Scientist: The target is a sterol-binding protein from Myxococcia.

Target sequence: MSEVKSTFEQIQERFDAGADLGDLAAVYVFKLGDDAGDWTLRIADGKGSVEEGAAEDGTCTINVSAENFVNMVSKKANPQMLFMTGKLKVTGNMGQALKLQKVLG

Starting minibinder: SEEEEEEFYDYFFDLMLEASKQLSPGDQNEAFAIGAARARQLNADPGLTLAQKKAKLKQAVPKVVRRILARN

The predicted pose of the binder on its target:
């Protein structure tokens, strides 16, 4: 099982277990590169779901390598630092991007 | 040091979020991108202390926002 798929499964498990997402409403699209593909986190009404593929209704698109994505979720990398060093790029809603650490756990 | 760098960038995010909160989402994204480039330049300057970097950033952030607003 790829590290990326396992990481998204862990995120889904957190969502299913009742992770506190507050009043966030967002459709995050993660573009991780050729091998890892695109993934969508859909969050509304205190609930979240993970989908493989890039949703066309994405509100916040995150371009980041698969390695840095896995490191963000495992708390080995800080999303803000990745942004400041050019390793993470945001298209769309920056306010939603700023809440990314809360979403990823 | 990495601790000082992280503190400086946290300060940048606090400043820019407050200064850009009235901008449209697209303009806010651009303000963060332009401001981040400025913050990186300041962070790389070996002649500046952390306090000096923060002071220069505090003056620069509102200017970035004003420039974007002036473009309409």
């Amino acid at each position: 099982m790829s590290e990326v798929k396992s990481t998204f499964e862990q995120i889904q498990e957190r969502f299913d277990a009742g992770a506190d997402l507050g009043d966030l409403a967002a459709v995050y699209v993660f573009k991780l590169g050729d091998d890892a593909g695109d993934w969508t986190l859909r969050i509304a009404d205190g609930k979240g779901s993970v989908e493989e593929g890039a949703a066309e209704d994405g509100t916040c698109t995150i371009n980041v390598s698969a390695e840095n994505f896995v490191n963000m979720v495992s708390k080995k990398a800080n999303p803000q630092m990745l942004f400041m060093t050019g390793k993470l790029k945001v298209t769309g809603n920056m306010g939603q991007a700023l809440k990314l650490q809360k979403v990823l756990g | 040091s990495e601790e000082e760098e992280e503190e400086f960038y946290d300060y940048f995010f606090d400043l820019m979020l407050e200064a850009s909160k009235q901008l449209s989402p697209g303009d806010q994204n651009e303000a963060f991108a332009i401001g981040a480039a400025r913050a990186r330049q300041l962070n790389a300057d070996p002649g500046l202390t952390l306090a000096q970097k923060k002071a220069k950033l505090k003056q620069a952030v509102p200017k970035v926002v004003r420039r974007i607003l002036a473009r309409n």

Colleague: The structures and effects described here are computed predictions, not measurements, and real binding may differ.

Scientist: The first round makes E6L and N29H in the binder. Do they give better predicted affinity than the starting design has?

Colleague: No, poorer predicted affinity, so both are dropped. In helix 1, Glu6 only grazes the target's Asn78 and Met81, while leucine settles against Met81. In helix 2, Asn29 hydrogen-bonds to the target backbone at Val90 and Gly92, but histidine keeps only the Val90 bond. That loss may outweigh the new packing, though neither substitution is tested alone.

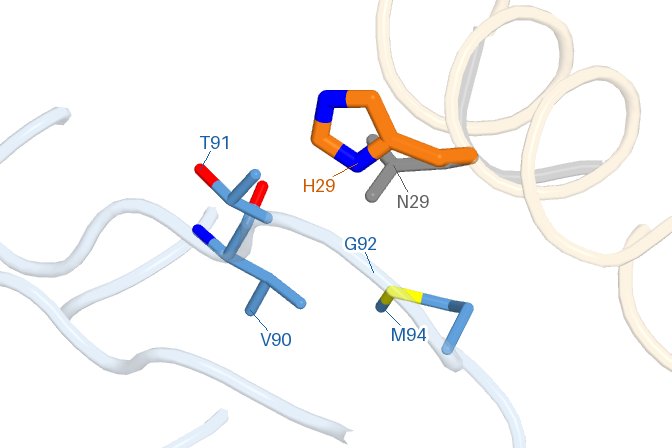
N29H near target Val90, Thr91, Gly92 and Met94, with the old side chain gray, the new one orange and target residues blue. These views use one predicted model apiece and draw its polar contacts as dashes; only those that persist from model to model count as bonds in the text.

Scientist: Do D10N and N43Q weaken the interaction?

Colleague: No, the modelled interaction is essentially unaffected, and the starting design stays. Binder position 10, in helix 1, just brushes target Gln80 with or without its negative charge. Position 43, in helix 2, makes no lasting contact as either amide.

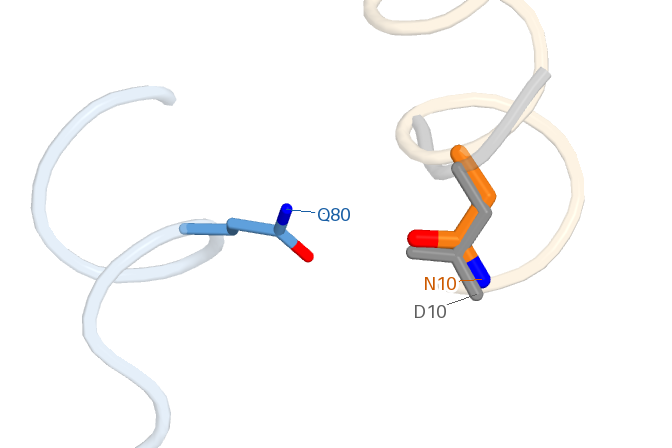
D10N beside target Gln80.

Scientist: Say whether D10N together with L17K raises binding.

Colleague: It does in the prediction, and both are carried forward. Lys17 in helix 1 lies against target Leu98 as the leucine did, which lysine's long hydrocarbon stem allows. Asn10 still only skims Gln80. Elsewhere, binder Glu6 gains contact with target Met81, and binder Phe32 with Leu98. The earlier flat result with D10N points toward L17K, but the pair could be acting together.

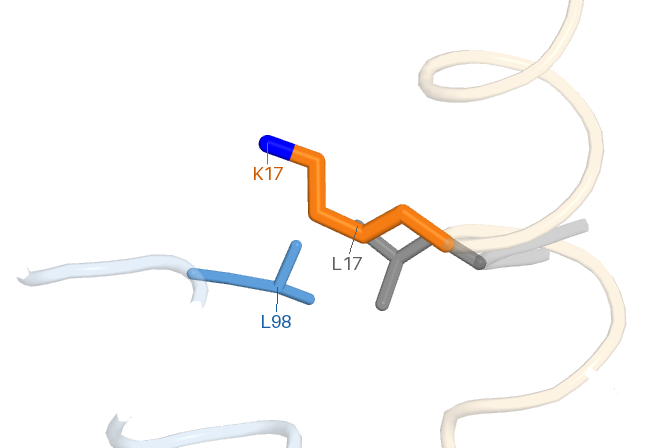
L17K beside target Leu98.

Scientist: What do F12Y and R40E do to binding?

Colleague: They weaken predicted binding sharply and are discarded. In the best design so far, Phe12 in helix 1 and Arg40 in helix 2 both rest on target Met84, and Arg40 also hydrogen-bonds to its backbone. The variant cannot be placed reliably, so its contacts are unknown. Glutamate cannot donate a hydrogen bond as arginine does, and tyrosine adds a polar hydroxyl by a greasy contact; either could matter.

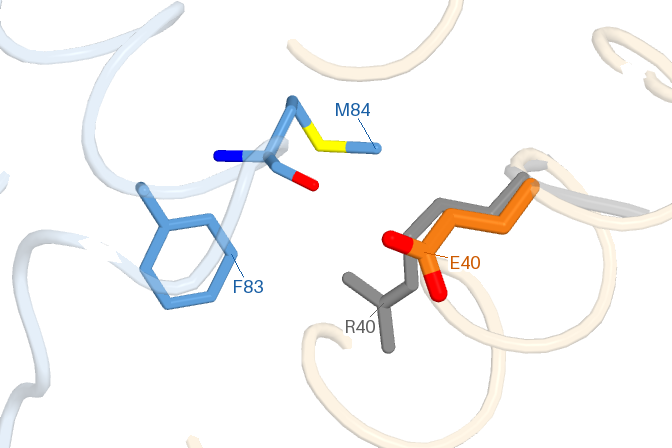
R40E near target Phe83 and Met84, with the variant laid onto the earlier design's pose.

Scientist: Is E2Y expected to increase affinity?

Colleague: Yes, an increase is expected, and Tyr2 is kept. Glu2, at the start of the binder's helix 1, has no stable contact, whereas tyrosine reaches target Met81. Aromatic rings pair well with methionine's flexible, sulfur-containing side chain, so this probably extends the hydrophobic interface.

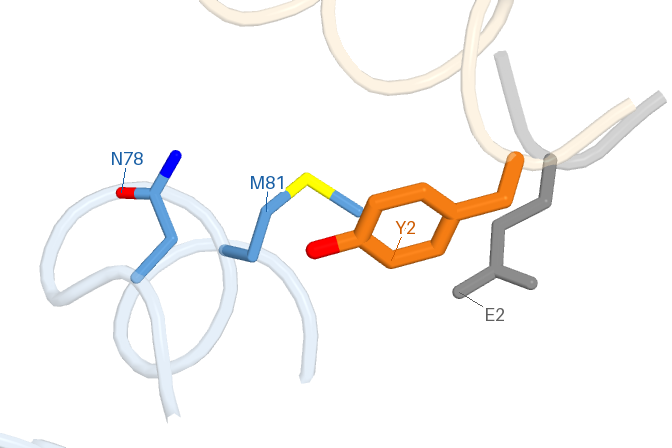
E2Y near target Asn78 and Met81.

Scientist: Do Y2F, E5T, F32G and R40N together give better affinity than the best design so far has?

Colleague: No, far poorer predicted affinity, and none is kept. Beforehand, binder Tyr2 and Glu5 lean on target Met81, Phe32 covers Met94 and Leu98, and Arg40 bonds to the backbone of Phe83 and Met84. Afterward there is no trustworthy binding pose. Glycine removes a whole ring and can loosen a helix, and asparagine lacks arginine's reach, but the blame cannot be divided.

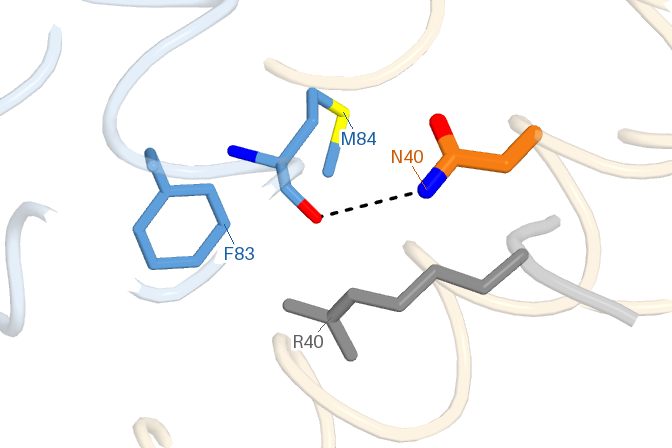
R40N near target Phe83 and Met84.

Scientist: Does E6S weaken the interaction?

Colleague: Yes, it weakens the modelled interaction, so Glu6 stays. In the best design so far, this binder glutamate hydrogen-bonds to target Asn78 and lies along Met81. Serine holds neither contact, presumably because it is too short.

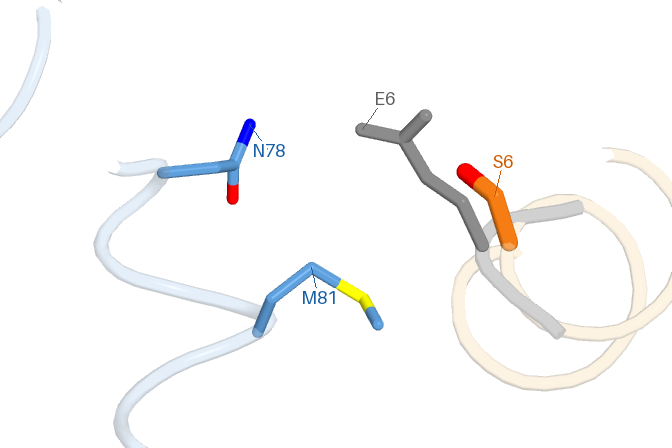
E6S near target Asn78 and Met81.

Scientist: Say whether E6W raises binding.

Colleague: It doesn't; it lowers predicted binding and is set aside. Tryptophan keeps the contact with target Met81 but gives up the Asn78 hydrogen bond. Farther away, binder Ala36 gains contact with target Phe83, while binder Gln28 loses a bond to the backbone of target Gly95. Taken with serine, this suggests that position 6 needs a hydrogen-bond acceptor as well as length.

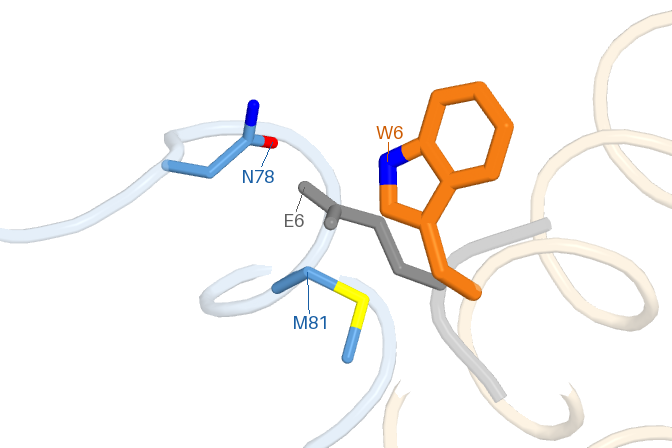
E6W near target Asn78 and Met81.

Scientist: What do S20V, K21E, T49N and P62A do to binding?

Colleague: They strengthen predicted binding, and all four join the best design so far. Val20 in helix 1 lightly touches target Leu98, where serine had no settled contact. Binder positions 21 in helix 1, 49 in a loop and 62 in helix 3 engage the target neither before nor after.

Other binder residues adjust: Asn10 gains a hydrogen bond to target Asn78, Asn29 gains one to the Met94 backbone, and Phe32 meets Phe83, although Gln28 loses its Gly95 bond. The binder may be seated better, but no single substitution can take the credit.

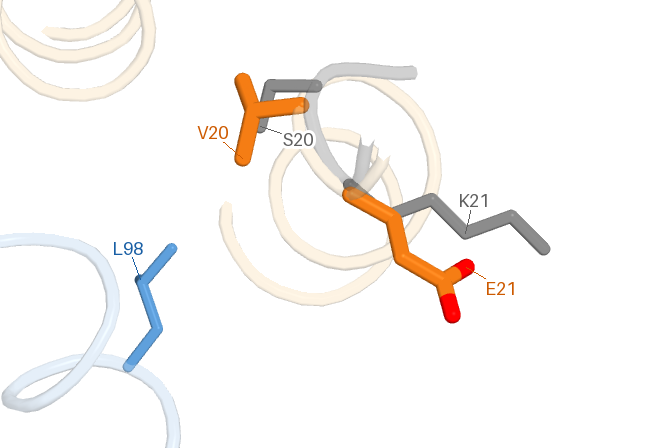
S20V and K21E near target Leu98, with the old binder laid onto the new pose.

Scientist: Is R40L expected to increase affinity?

Colleague: No; a large decrease is expected, so Arg40 remains. Leucine still touches target Met84, but the hydrogen bonds to the backbone of Phe83 and Met84 vanish. Because this substitution comes alone, it suggests that hydrophobic contact is not enough here. Arginine offers both a stem to lie on methionine and a tip that donates to backbone carbonyls.

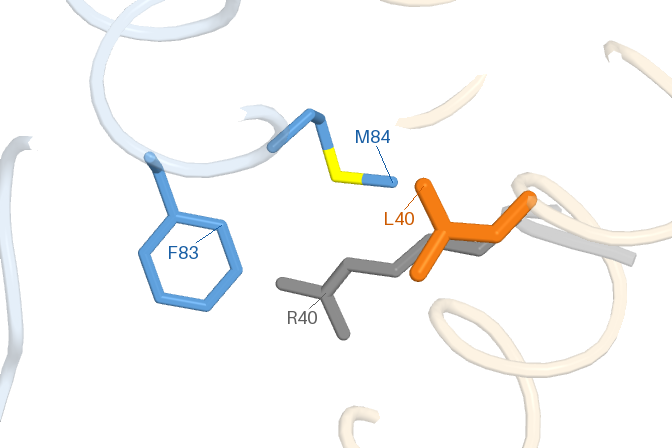
R40L beside target Phe83 and Met84.

Scientist: Do F13M and F32R give better affinity than the best design so far has?

Colleague: No, much poorer predicted affinity, and both are dropped. Binder Phe13, in helix 1, nestles among target Gln80, Phe83, Met84 and Leu98, while Phe32, in helix 2, meets Phe83, Met94 and Leu98. The variant has no dependable placement. Methionine gives up a rigid ring and arginine brings charge to an oily patch, so both are plausible causes.

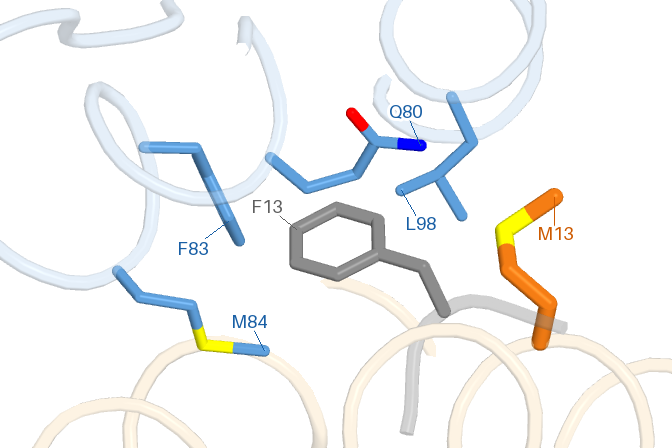
F13M among target Gln80, Phe83, Met84 and Leu98.

Scientist: Does V20D weaken the interaction?

Colleague: Yes, the predicted interaction weakens, and Val20 is retained. Valine brushes target Leu98, and aspartate brushes both Leu98 and Gly95. Such faint contacts explain little, though a charged carboxylate is probably a poorer neighbor for leucine than valine is.

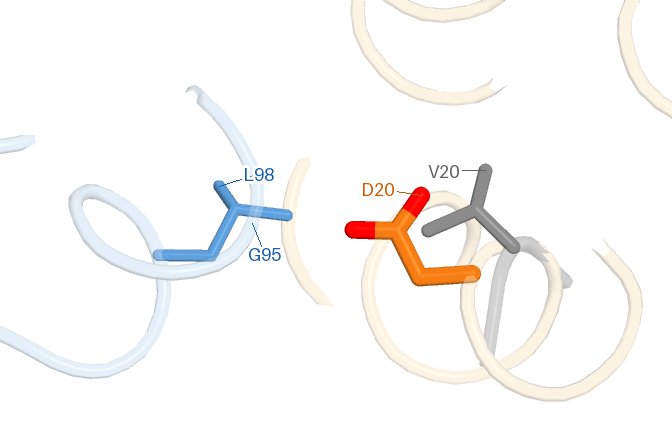
V20D near target Gly95 and Leu98.

Scientist: Say whether F13T with F32W raises binding.

Colleague: It doesn't; it lowers predicted binding greatly, and neither is adopted. Both binder phenylalanines sit against target Phe83 and Leu98, and without them the complex has no convincing arrangement. Threonine may leave a gap and tryptophan may crowd its site. Either way, enlarging one side chain does not appear to make up for shrinking the other.

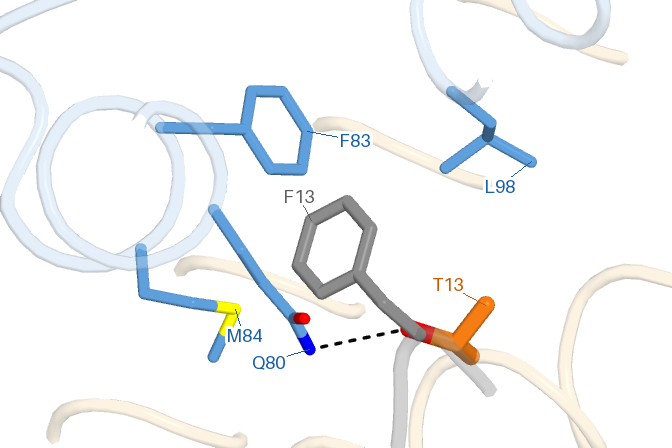
F13T among target Gln80, Phe83, Met84 and Leu98.

Scientist: What does Q28G do to binding?

Colleague: It strengthens predicted binding, so Gly28 is carried forward. Gln28, in the binder's helix 2, only skims target Asn93 and Gly95, and glycine makes no persistent contact. Meanwhile, binder Val20 now sits firmly against target Leu98. Removing a side chain that contributes little may let the surfaces draw closer.

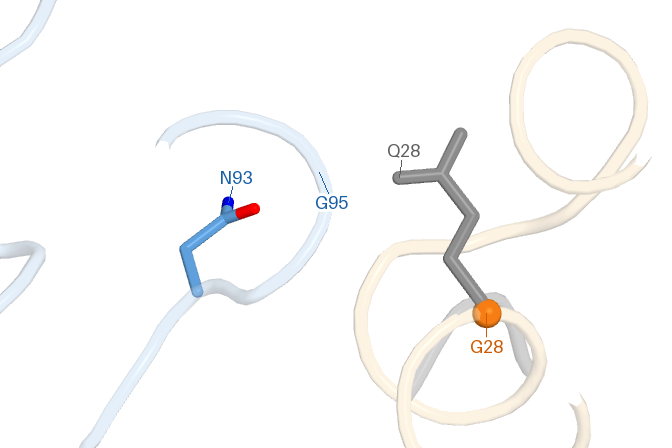
Q28G near target Asn93 and Gly95.

Scientist: Is F32L expected to increase affinity?

Colleague: No; a steep decrease is expected, and Phe32 stays. Its ring spans target Phe83, Met94 and Leu98, whereas leucine reaches only Met94. Binder Asn29 picks up contact with Met94, without rescuing the result. Leucine is hydrophobic too, so the ring's size and flat shape seem to be what count.

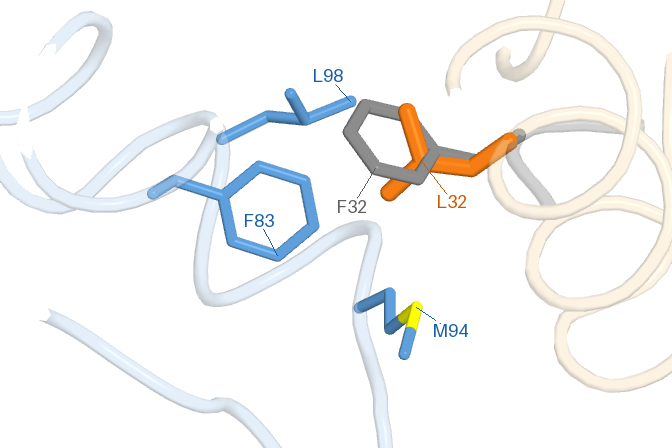
F32L beside target Phe83, Met94 and Leu98.

Scientist: Do Y9K and F13W give better affinity than the best design so far has?

Colleague: No, far poorer predicted affinity, so neither is kept. Binder Tyr9, in helix 1, bridges target Met81 and Met84, and Phe13 fills the neighboring site by Phe83 and Leu98. The variant's position on the target is too uncertain to read contacts from. Lysine removes an aromatic partner for the methionines and tryptophan may be too bulky, but their effects cannot be separated.

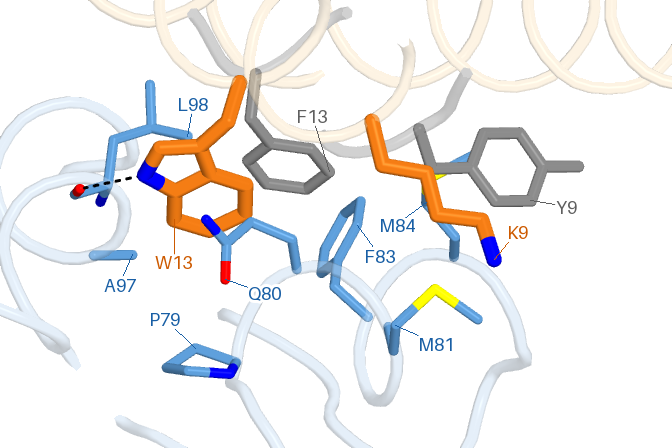
F13W and Y9K near target Pro79, Gln80, Met81, Phe83, Met84, Ala97 and Leu98.

Scientist: Do E5D, E6K, F12S and R40L weaken the interaction?

Colleague: Yes, they weaken the modelled interaction severely, and all are discarded. On the binder, the shorter Asp5 keeps only a glancing contact with target Met81. Lys6 still lies on Met81 but loses Asn78, and Ser12 still meets Met84, with a much smaller side chain. Leu40 shifts to Thr85 and loses the bond to the Met84 backbone.

New contacts from binder Tyr9 to Thr85, Met16 to Met84 and Val20 to Met94 do not compensate. R40L was very costly alone, so it may explain much of this.

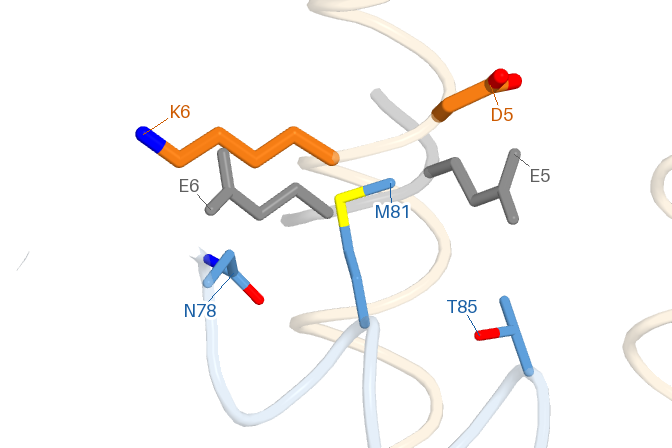
E6K and E5D near target Asn78, Met81 and Thr85.

Scientist: Which design comes out best overall?

Colleague: The one carrying E2Y, D10N, L17K, S20V, K21E, Q28G, T49N and P62A. It is predicted to bind far better than the starting design, with a confidently modelled interface.

Final sequence: SYEEEEEFYNYFFDLMKEAVEQLSPGDGNEAFAIGAARARQLNADPGLNLAQKKAKLKQAVAKVVRRILARN

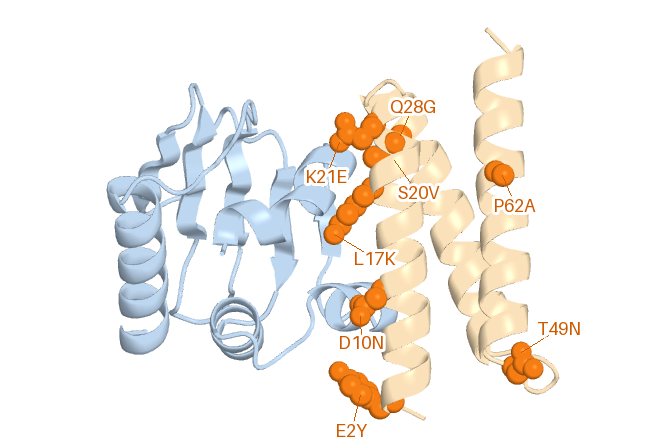
The whole final complex, with the target pale blue, the binder pale orange and side chains that differ from the start as orange spheres.

Scientist: What does this target want from a binder?

Colleague: The predictions favor covering its hydrophobic patch of Met81, Phe83, Met84, Met94 and Leu98 with aromatic rings. On the binder, Phe32 has direct support, and Tyr2 adds useful contact at the edge. Tyr9, Phe12 and Phe13 also look important, though they are only ever changed alongside other residues. Glu5, Lys17, Val20 and Ala36 complete the packing.

Around that patch, the predictions favor well-placed hydrogen bonds: a long donor, Arg40, for the target's Met84 backbone; a long acceptor, Glu6, for Asn78, which Asn10 also bonds to; and a small amide, Asn29, for the backbone of Gly92 and Met94. At binder position 28, glycine is preferred to glutamine. They argue against shrinking the ring at position 32, putting aspartate at position 20, or trading the hydrogen bonds of Glu6 and Arg40 for hydrophobic contact alone.